# Nanobody swaps against a Haladaptatus DUF7344 protein

The target was a DUF7344 domain-containing protein from Haladaptatus sp. W1, and the sequence used may be a single domain of it. The binder was a 126-residue nanobody (VHH). All structures and binding outcomes here were computed, and none was measured at the bench.

Target sequence: MTGRQTRESTIELAGRRDTTLSATMLFDVLASPHRRFILTHMSPENEITVDELARRLVIWETDRMVTDTVDENSHRIRTKLVHVHLPKLADKGLIDYDREQGTVVLRETEALDAIEQFLELTDHL

Starting nanobody: DVQLVESGGGLVQAGGSLRVSCAASGRTSRIGAMGWFRQAPGKEREFVAAISWSGGSTYYADSVKGRFTISRDSAKNTVYLQMNSLKPEDTAVYYCAAAPGRHLNVRQFRYLVNYWGQGTQVTVSS

Predicted complex (target, then binder):
Amino acid sequence: MTGRQTRESTIELAGRRDTTLSATMLFDVLASPHRRFILTHMSPENEITVDELARRLVIWETDRMVTDTVDENSHRIRTKLVHVHLPKLADKGLIDYDREQGTVVLRETEALDAIEQFLELTDHL
Amino acid sequence: DVQLVESGGGLVQAGGSLRVSCAASGRTSRIGAMGWFRQAPGKEREFVAAISWSGGSTYYADSVKGRFTISRDSAKNTVYLQMNSLKPEDTAVYYCAAAPGRHLNVRQFRYLVNYWGQGTQVTVSS
């Protein structure tokens, strides 16, 4: 019996890099609280700017709205988004990231559904 | 995608009560909180109340605290706003709103809204 990797689907979404599910992909993608936020707090298939995403991350991370301090934290988070988080998520096919426009779209995929199910189970535990 | 449909608006006398409701449909599994905003003629849209999807935690604007109660029917993906002791200044279009995120803090809701309803008119006459 070799049905141990239900996420081993060979599903490859049109026009994207490989979105196959693996244990390595799950742990790598989910290791960052910021990447978990992006995957769970964005509206799939709707566009958001990197700047707006950074502001939302700051609000979520600090549990408050502070317009002035948001600018400084937004720059730090924006830098990590541009250089680390968004490239990593795009490379896994979970988002479309347009560097020139500074925009992000979370893609509705079976991989996203599996990630959400995994996170739900771990919350329950 | 998520669709939000409000109902229950209308005309009511000052001091009266009214209940509005909002039904969510579509990709509702991603919703972390729902709530209400309102917009009076010539004013900016303002936050009214929010409720978390899982725990039922609530948060209210100061102007409605003690008069309005937000609640949720977990079985129907529906939120309600019970508005008591209504005043003419409560006259507005009331918009349902939803934010994604399983662990969304209800105090953060007003900054993280992704989905809006079309609004329902509430008019409070003197």

Positions are numbered sequentially along each chain, without an antibody numbering scheme.

The site was largely helical. One helix supplied target residues F37, L39, T40 and H41, followed by a loop holding M42, S43 and P44. Another carried R55, R56, I59 and W60, with D63 and M65 just beyond it. Toward the C-terminus lay the acidic E108, D113, E116, E120 and D123, then the terminal L125.

The starting nanobody met this surface mainly through CDR1 and CDR3. In each round, a script altered the best design so far, called the baseline.

## Round 1: Y115T

The modelled complex suggested that Y115T, at the end of CDR3, loosened binding relative to the starting design. The tyrosine had rested against target S43 and hydrogen-bonded to it, whereas threonine only grazed that residue. Binder N114 also lost its hydrogen bond to target R56. Threonine kept a hydroxyl but probably lacked the reach and surface of a ring. The baseline stayed.

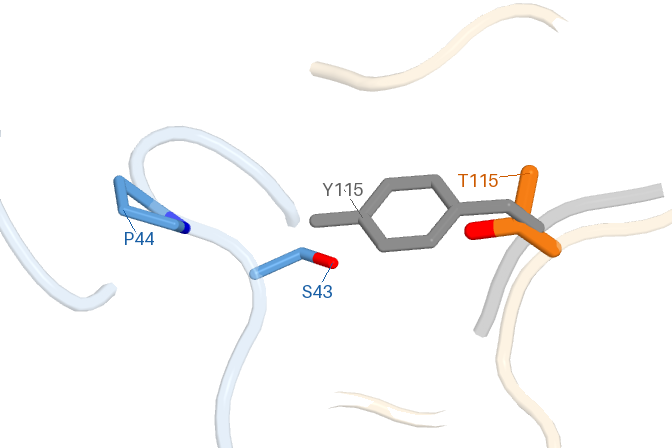
Y115T beside target S43 and P44, with the old side chain gray, the new one orange and target residues blue. These views use one predicted model apiece and draw its polar contacts as dashes; the text counts only contacts that most of the models share.

## Round 2: Y111H/N114R

With Y111H/N114R in CDR3, predicted binding got worse. Y111 had lain against target I59 and M65, and N114 had hydrogen-bonded to target R56. The variant could not be placed reliably, so its contacts were unknown. Histidine may have covered the hydrophobic pair poorly, or arginine may have been repelled by R56, but the round could not separate these ideas. Neither swap was kept.

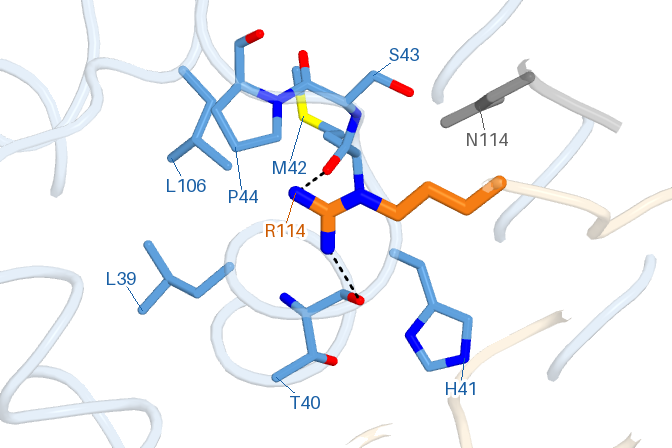
N114R with target L39, T40, H41, M42, S43, P44 and L106.

## Round 3: L112F/Y115H

The CDR3 variant L112F/Y115H was predicted to bind about as strongly as the baseline. L112 had leaned on target R56 and made a backbone hydrogen bond to it. Phenylalanine spread across target F37, R56, I59 and W60 but gave up that bond. Backbone-mediated bonds from binder V113 to R56 and from binder Q108 to W60 also disappeared. H115 preserved the hydrogen bond to target S43.

Wider hydrophobic contact may have been offset by poorer backbone pairing, although neither swap was tested alone. The baseline was unchanged.

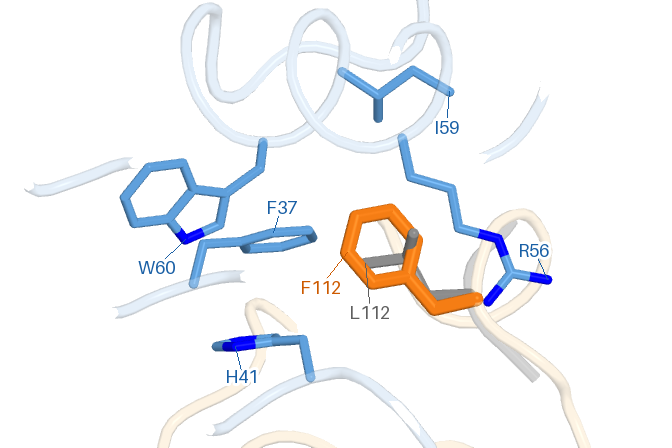
L112F among target F37, H41, R56, I59 and W60.

## Round 4: S29R

For S29R in CDR1, the computed outcome was a gain in binding. Serine had made no lasting contact, while arginine formed salt bridges with target E116 and E120. Binder R102 also settled against target L125, with a hydrogen bond between their backbones, and binder Y115 lost its bond to target S43.

A long, positive side chain plausibly suited this acidic helix because it reached carboxylates that serine could not. S29R was carried forward.

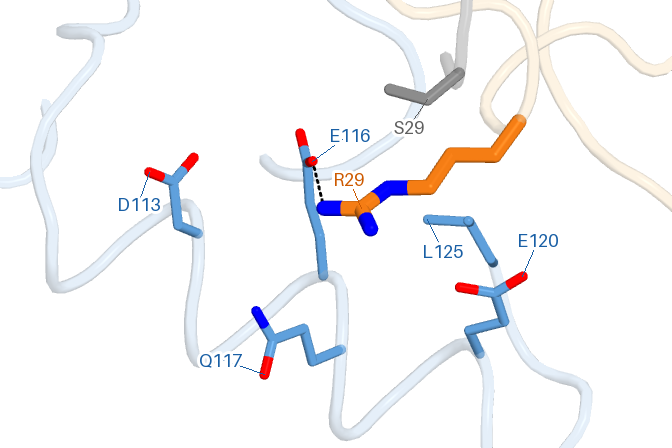
S29R facing target D113, E116, Q117, E120 and L125.

## Round 5: P100L/G101A

The model indicated that P100L/G101A, early in CDR3, tightened binding further. Like proline, L100 lay against target H41, and it added a backbone hydrogen bond there. G101 had only brushed target H41 and L125. A101 nestled against target F37, T40 and H41, and its backbone bonded to that of T40.

Binder R102 traded its L125 contacts for a salt bridge with target D123, binder H103 sat less closely against D123, and binder Y115 regained its bond to S43. Alanine's methyl may have filled a small gap, while removing proline may have let the loop settle. Credit belonged to the pair, and both swaps entered the baseline.

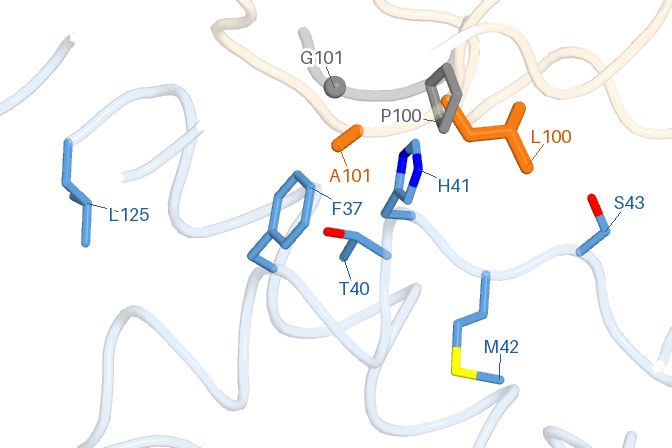
P100L/G101A with target F37, T40, H41, M42, S43 and L125.

## Round 6: N105K

When it came to N105K in CDR3, predicted binding stayed about where it was. A hydrogen bond to target D63 became a salt bridge with the same residue. The added attraction may have been cancelled by the cost of ordering and desolvating a flexible lysine. N105 was retained.

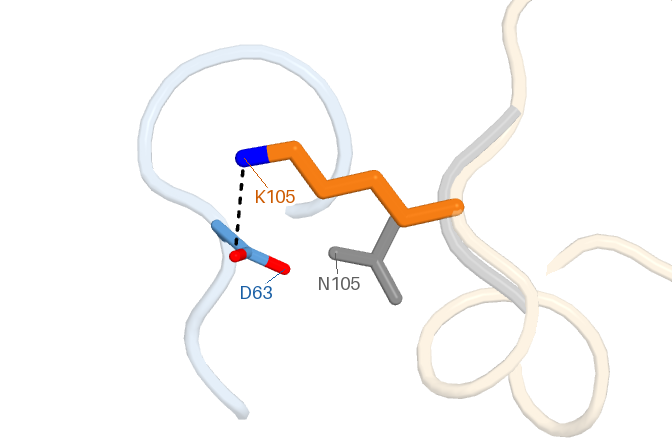
N105K next to target D63.

## Round 7: R29S/L100P

The double reversion R29S/L100P was predicted to bind far less strongly than the baseline. In CDR1, R29 had bridged to target E120, which serine scarcely reached. In CDR3, proline kept both the contact and the backbone hydrogen bond that leucine had made with target H41, so local contacts did not explain any cost at position 100.

The rest of CDR3 rearranged. Binder R102 and L112 picked up target W60, while hydrogen bonds from binder H103, Y111 and L112 to target D123, R55 and R56, respectively, were lost. The baseline kept R29 and L100.

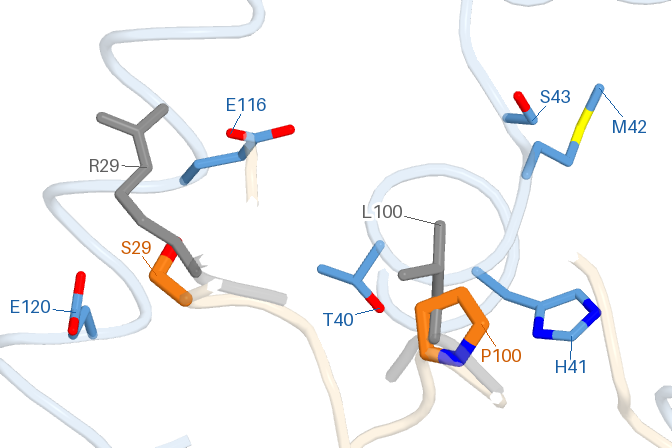
R29S/L100P with target T40, H41, M42, S43, E116 and E120.

## Round 8: R29S

R29S alone gave a loss in computed binding. The salt bridge to target E120 vanished, as did the backbone hydrogen bond from binder Y111 to target R55.

This confirmed the predicted value of R29, which stayed. The drop was smaller than in round 7, implying that leucine at 100 also mattered, at least with serine at 29. Proline may have constrained the path of CDR3.

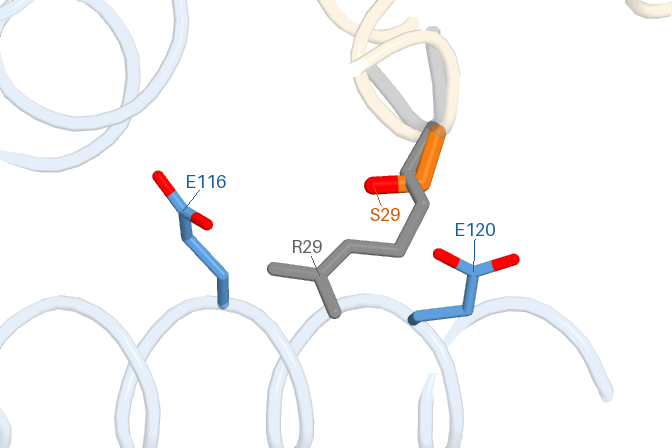
R29S opposite target E116 and E120.

## Round 9: H103R/N114K

The modelling suggested that H103R/N114K, both in CDR3, greatly weakened binding. In the baseline, H103 hydrogen-bonded to target D123 and N114 to the backbone of target H41. No trustworthy arrangement emerged for the variant.

As in round 2, a long cation at 114 accompanied a loss, perhaps through crowding or repulsion near target R56. Both rounds included a second swap, however, so position 114 was never shown to be responsible. The variant was discarded.

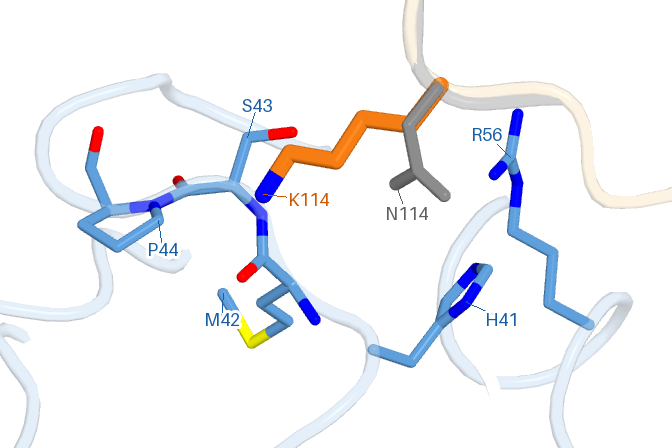
N114K, with the variant laid onto the earlier design's pose, near target H41, M42, S43, P44 and R56.

## Round 10: R27N/R30L

With R27N/R30L in CDR1, predicted binding fell. R27 had formed salt bridges with target E108 and D113, and asparagine offered a hydrogen bond to E116 instead. R30 had bonded to the backbone of target L39 and M42, lain against P44 and bridged to E116. Leucine made only nonpolar contact with T40 and E116. Binder Y111 again lost its bond to target R55.

Removing positive charge from this acidic region was a likely cause, though the cost could not be divided between the swaps. Both arginines stayed.

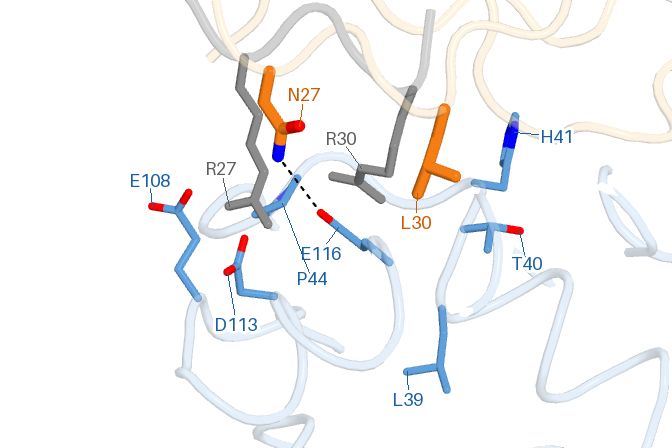
R27N/R30L with target L39, T40, H41, P44, E108, D113 and E116.

## Round 11: L112V

The CDR3 variant L112V was expected to bind less strongly than the baseline. Valine kept leucine's contacts with target H41 and R56, including the backbone hydrogen bond to R56, but no longer reached I59. Since the larger phenylalanine had been tolerated in round 3's double swap, this position appeared to need a hydrophobic side chain long enough to meet I59. L112 remained.

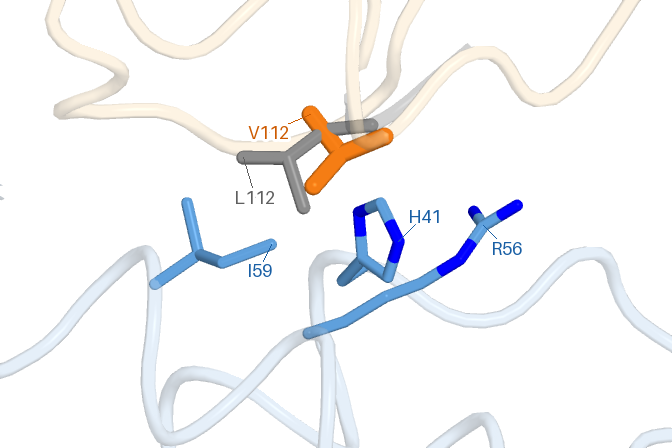
L112V against target H41, R56 and I59.

## Round 12: H103S

For H103S in CDR3, the prediction was a gain in binding. Histidine had hydrogen-bonded to target D123, whereas serine tucked against target W60 and hydrogen-bonded to it. Binder R102 released D123 and recovered its side-chain and backbone contacts with target L125, which binder R30 now touched as well.

The smaller side chain may have let the loop sit closer to W60, outweighing the lost D123 interactions. H103S joined the baseline.

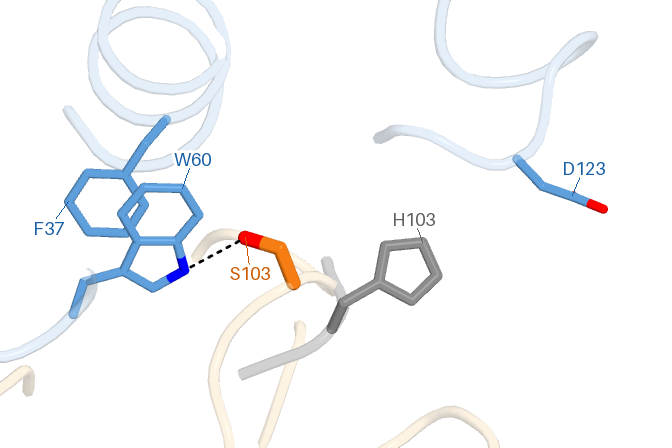
H103S with target F37, W60 and D123.

## Round 13: S103N

The modelled complex suggested that S103N loosened binding. Asparagine lost serine's hydrogen bond and close fit with target W60, leaving only a glancing contact. Binder R30 slipped off target L125, binder R102 lost its backbone bond to L125, and binder R27 lost a salt bridge to E116.

Polarity alone was apparently insufficient, since both asparagine and histidine fared worse than the compact serine. S103 was kept.

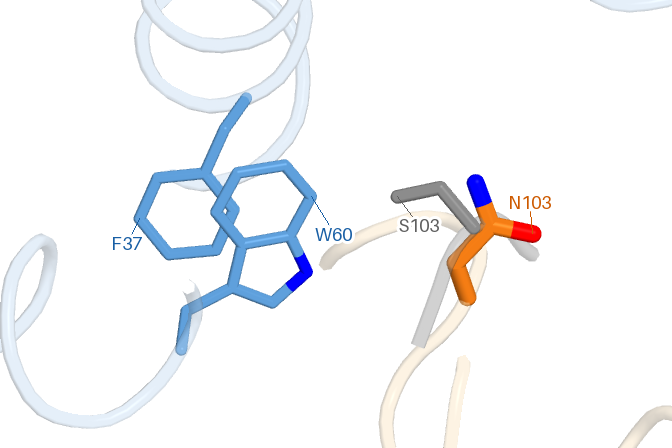
S103N beside target F37 and W60.

## Round 14: R30S

When it came to R30S in CDR1, predicted binding got far worse. The arginine had hydrogen-bonded to the backbone of target L39, T40 and M42, bridged to E116, and lain along T40, P44 and L125. Serine made only faint contact with T40 and E116, and the bond from binder Y111 to target R55 was lost.

Arginine's guanidinium group probably capped the carbonyls at the helix end while also pairing with the glutamate. Neither serine nor round 10's leucine could do both jobs. R30 stayed.

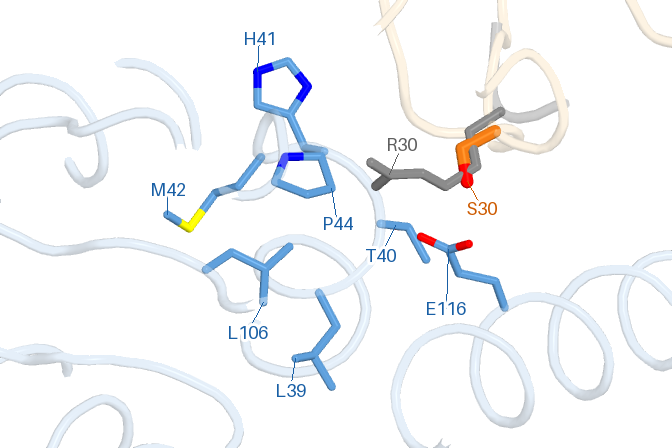
R30S among target L39, T40, H41, M42, P44, L106 and E116.

## Round 15: Q108Y

The CDR3 variant Q108Y was computed to bind more weakly than the baseline. Glutamine had rested on target W60 and hydrogen-bonded to D63 and to the backbone of I59 and W60. Tyrosine lay against I59 and D63 without any of those bonds, and binder Y111 lost contact with target M65.

New contacts from binder N105 to D63 and from binder R29 to L125 did not make up the difference. This helix end seemed to suit a slim amide better than a bulky ring, and Q108 was retained.

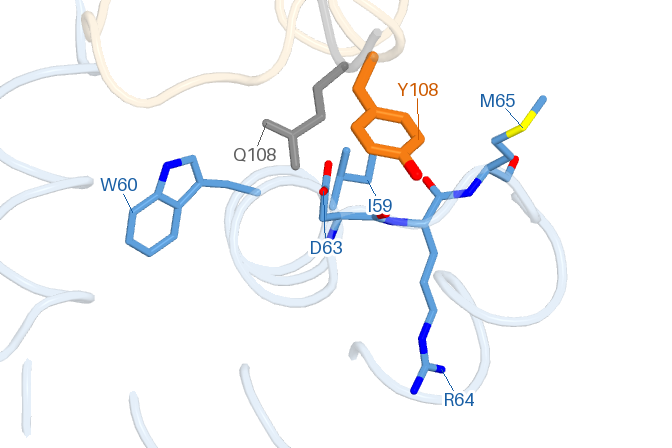
Q108Y with target I59, W60, D63, R64 and M65.

## The resulting design

The best design overall came from round 12 and carried S29R/P100L/G101A/H103S. It was predicted to bind far better than the starting nanobody, with a confidently modelled interface.

Final nanobody: DVQLVESGGGLVQAGGSLRVSCAASGRTRRIGAMGWFRQAPGKEREFVAAISWSGGSTYYADSVKGRFTISRDSAKNTVYLQMNSLKPEDTAVYYCAAALARSLNVRQFRYLVNYWGQGTQVTVSS

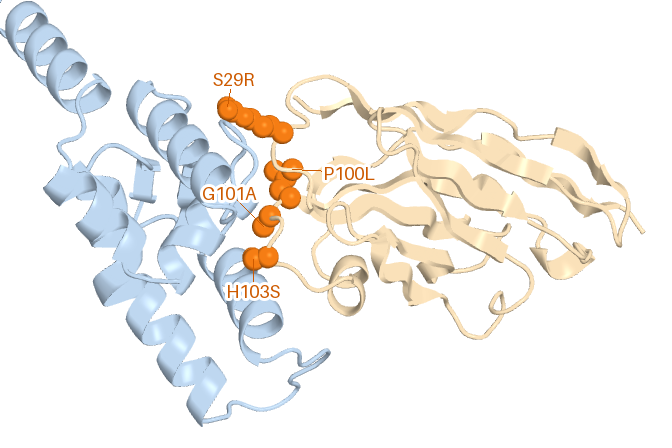
The whole final complex, with the target pale blue, the binder pale orange and side chains that differ from the start shown as orange spheres.

## What this target wants from a binder

The predictions favored long, positive side chains in CDR1, facing the target's acidic stretch. Binder R30 was the clearest anchor, joining the backbone of target L39, T40 and M42 to E116. Binder R29 added a salt bridge to E120. Binder R27 paired with E108 and E116, though its role was never isolated.

In CDR3, they favored a close fit: leucine at 100 with alanine at 101 against target F37, T40 and H41, and a small serine at 103 against W60. Further along, they favored glutamine at 108 for hydrogen bonds around I59, W60 and D63, a leucine-sized hydrophobe at 112 reaching I59, and a hydrogen-bonding ring at 115 beside S43. Lysine at 105 brought no predicted benefit.

The predictions argued against stripping arginines from CDR1, restoring proline at 100, enlarging 103, placing tyrosine at 108, or shortening 112 or 115. Histidine at 111 and cations at 114 were also suspect, but only on the evidence of double swaps.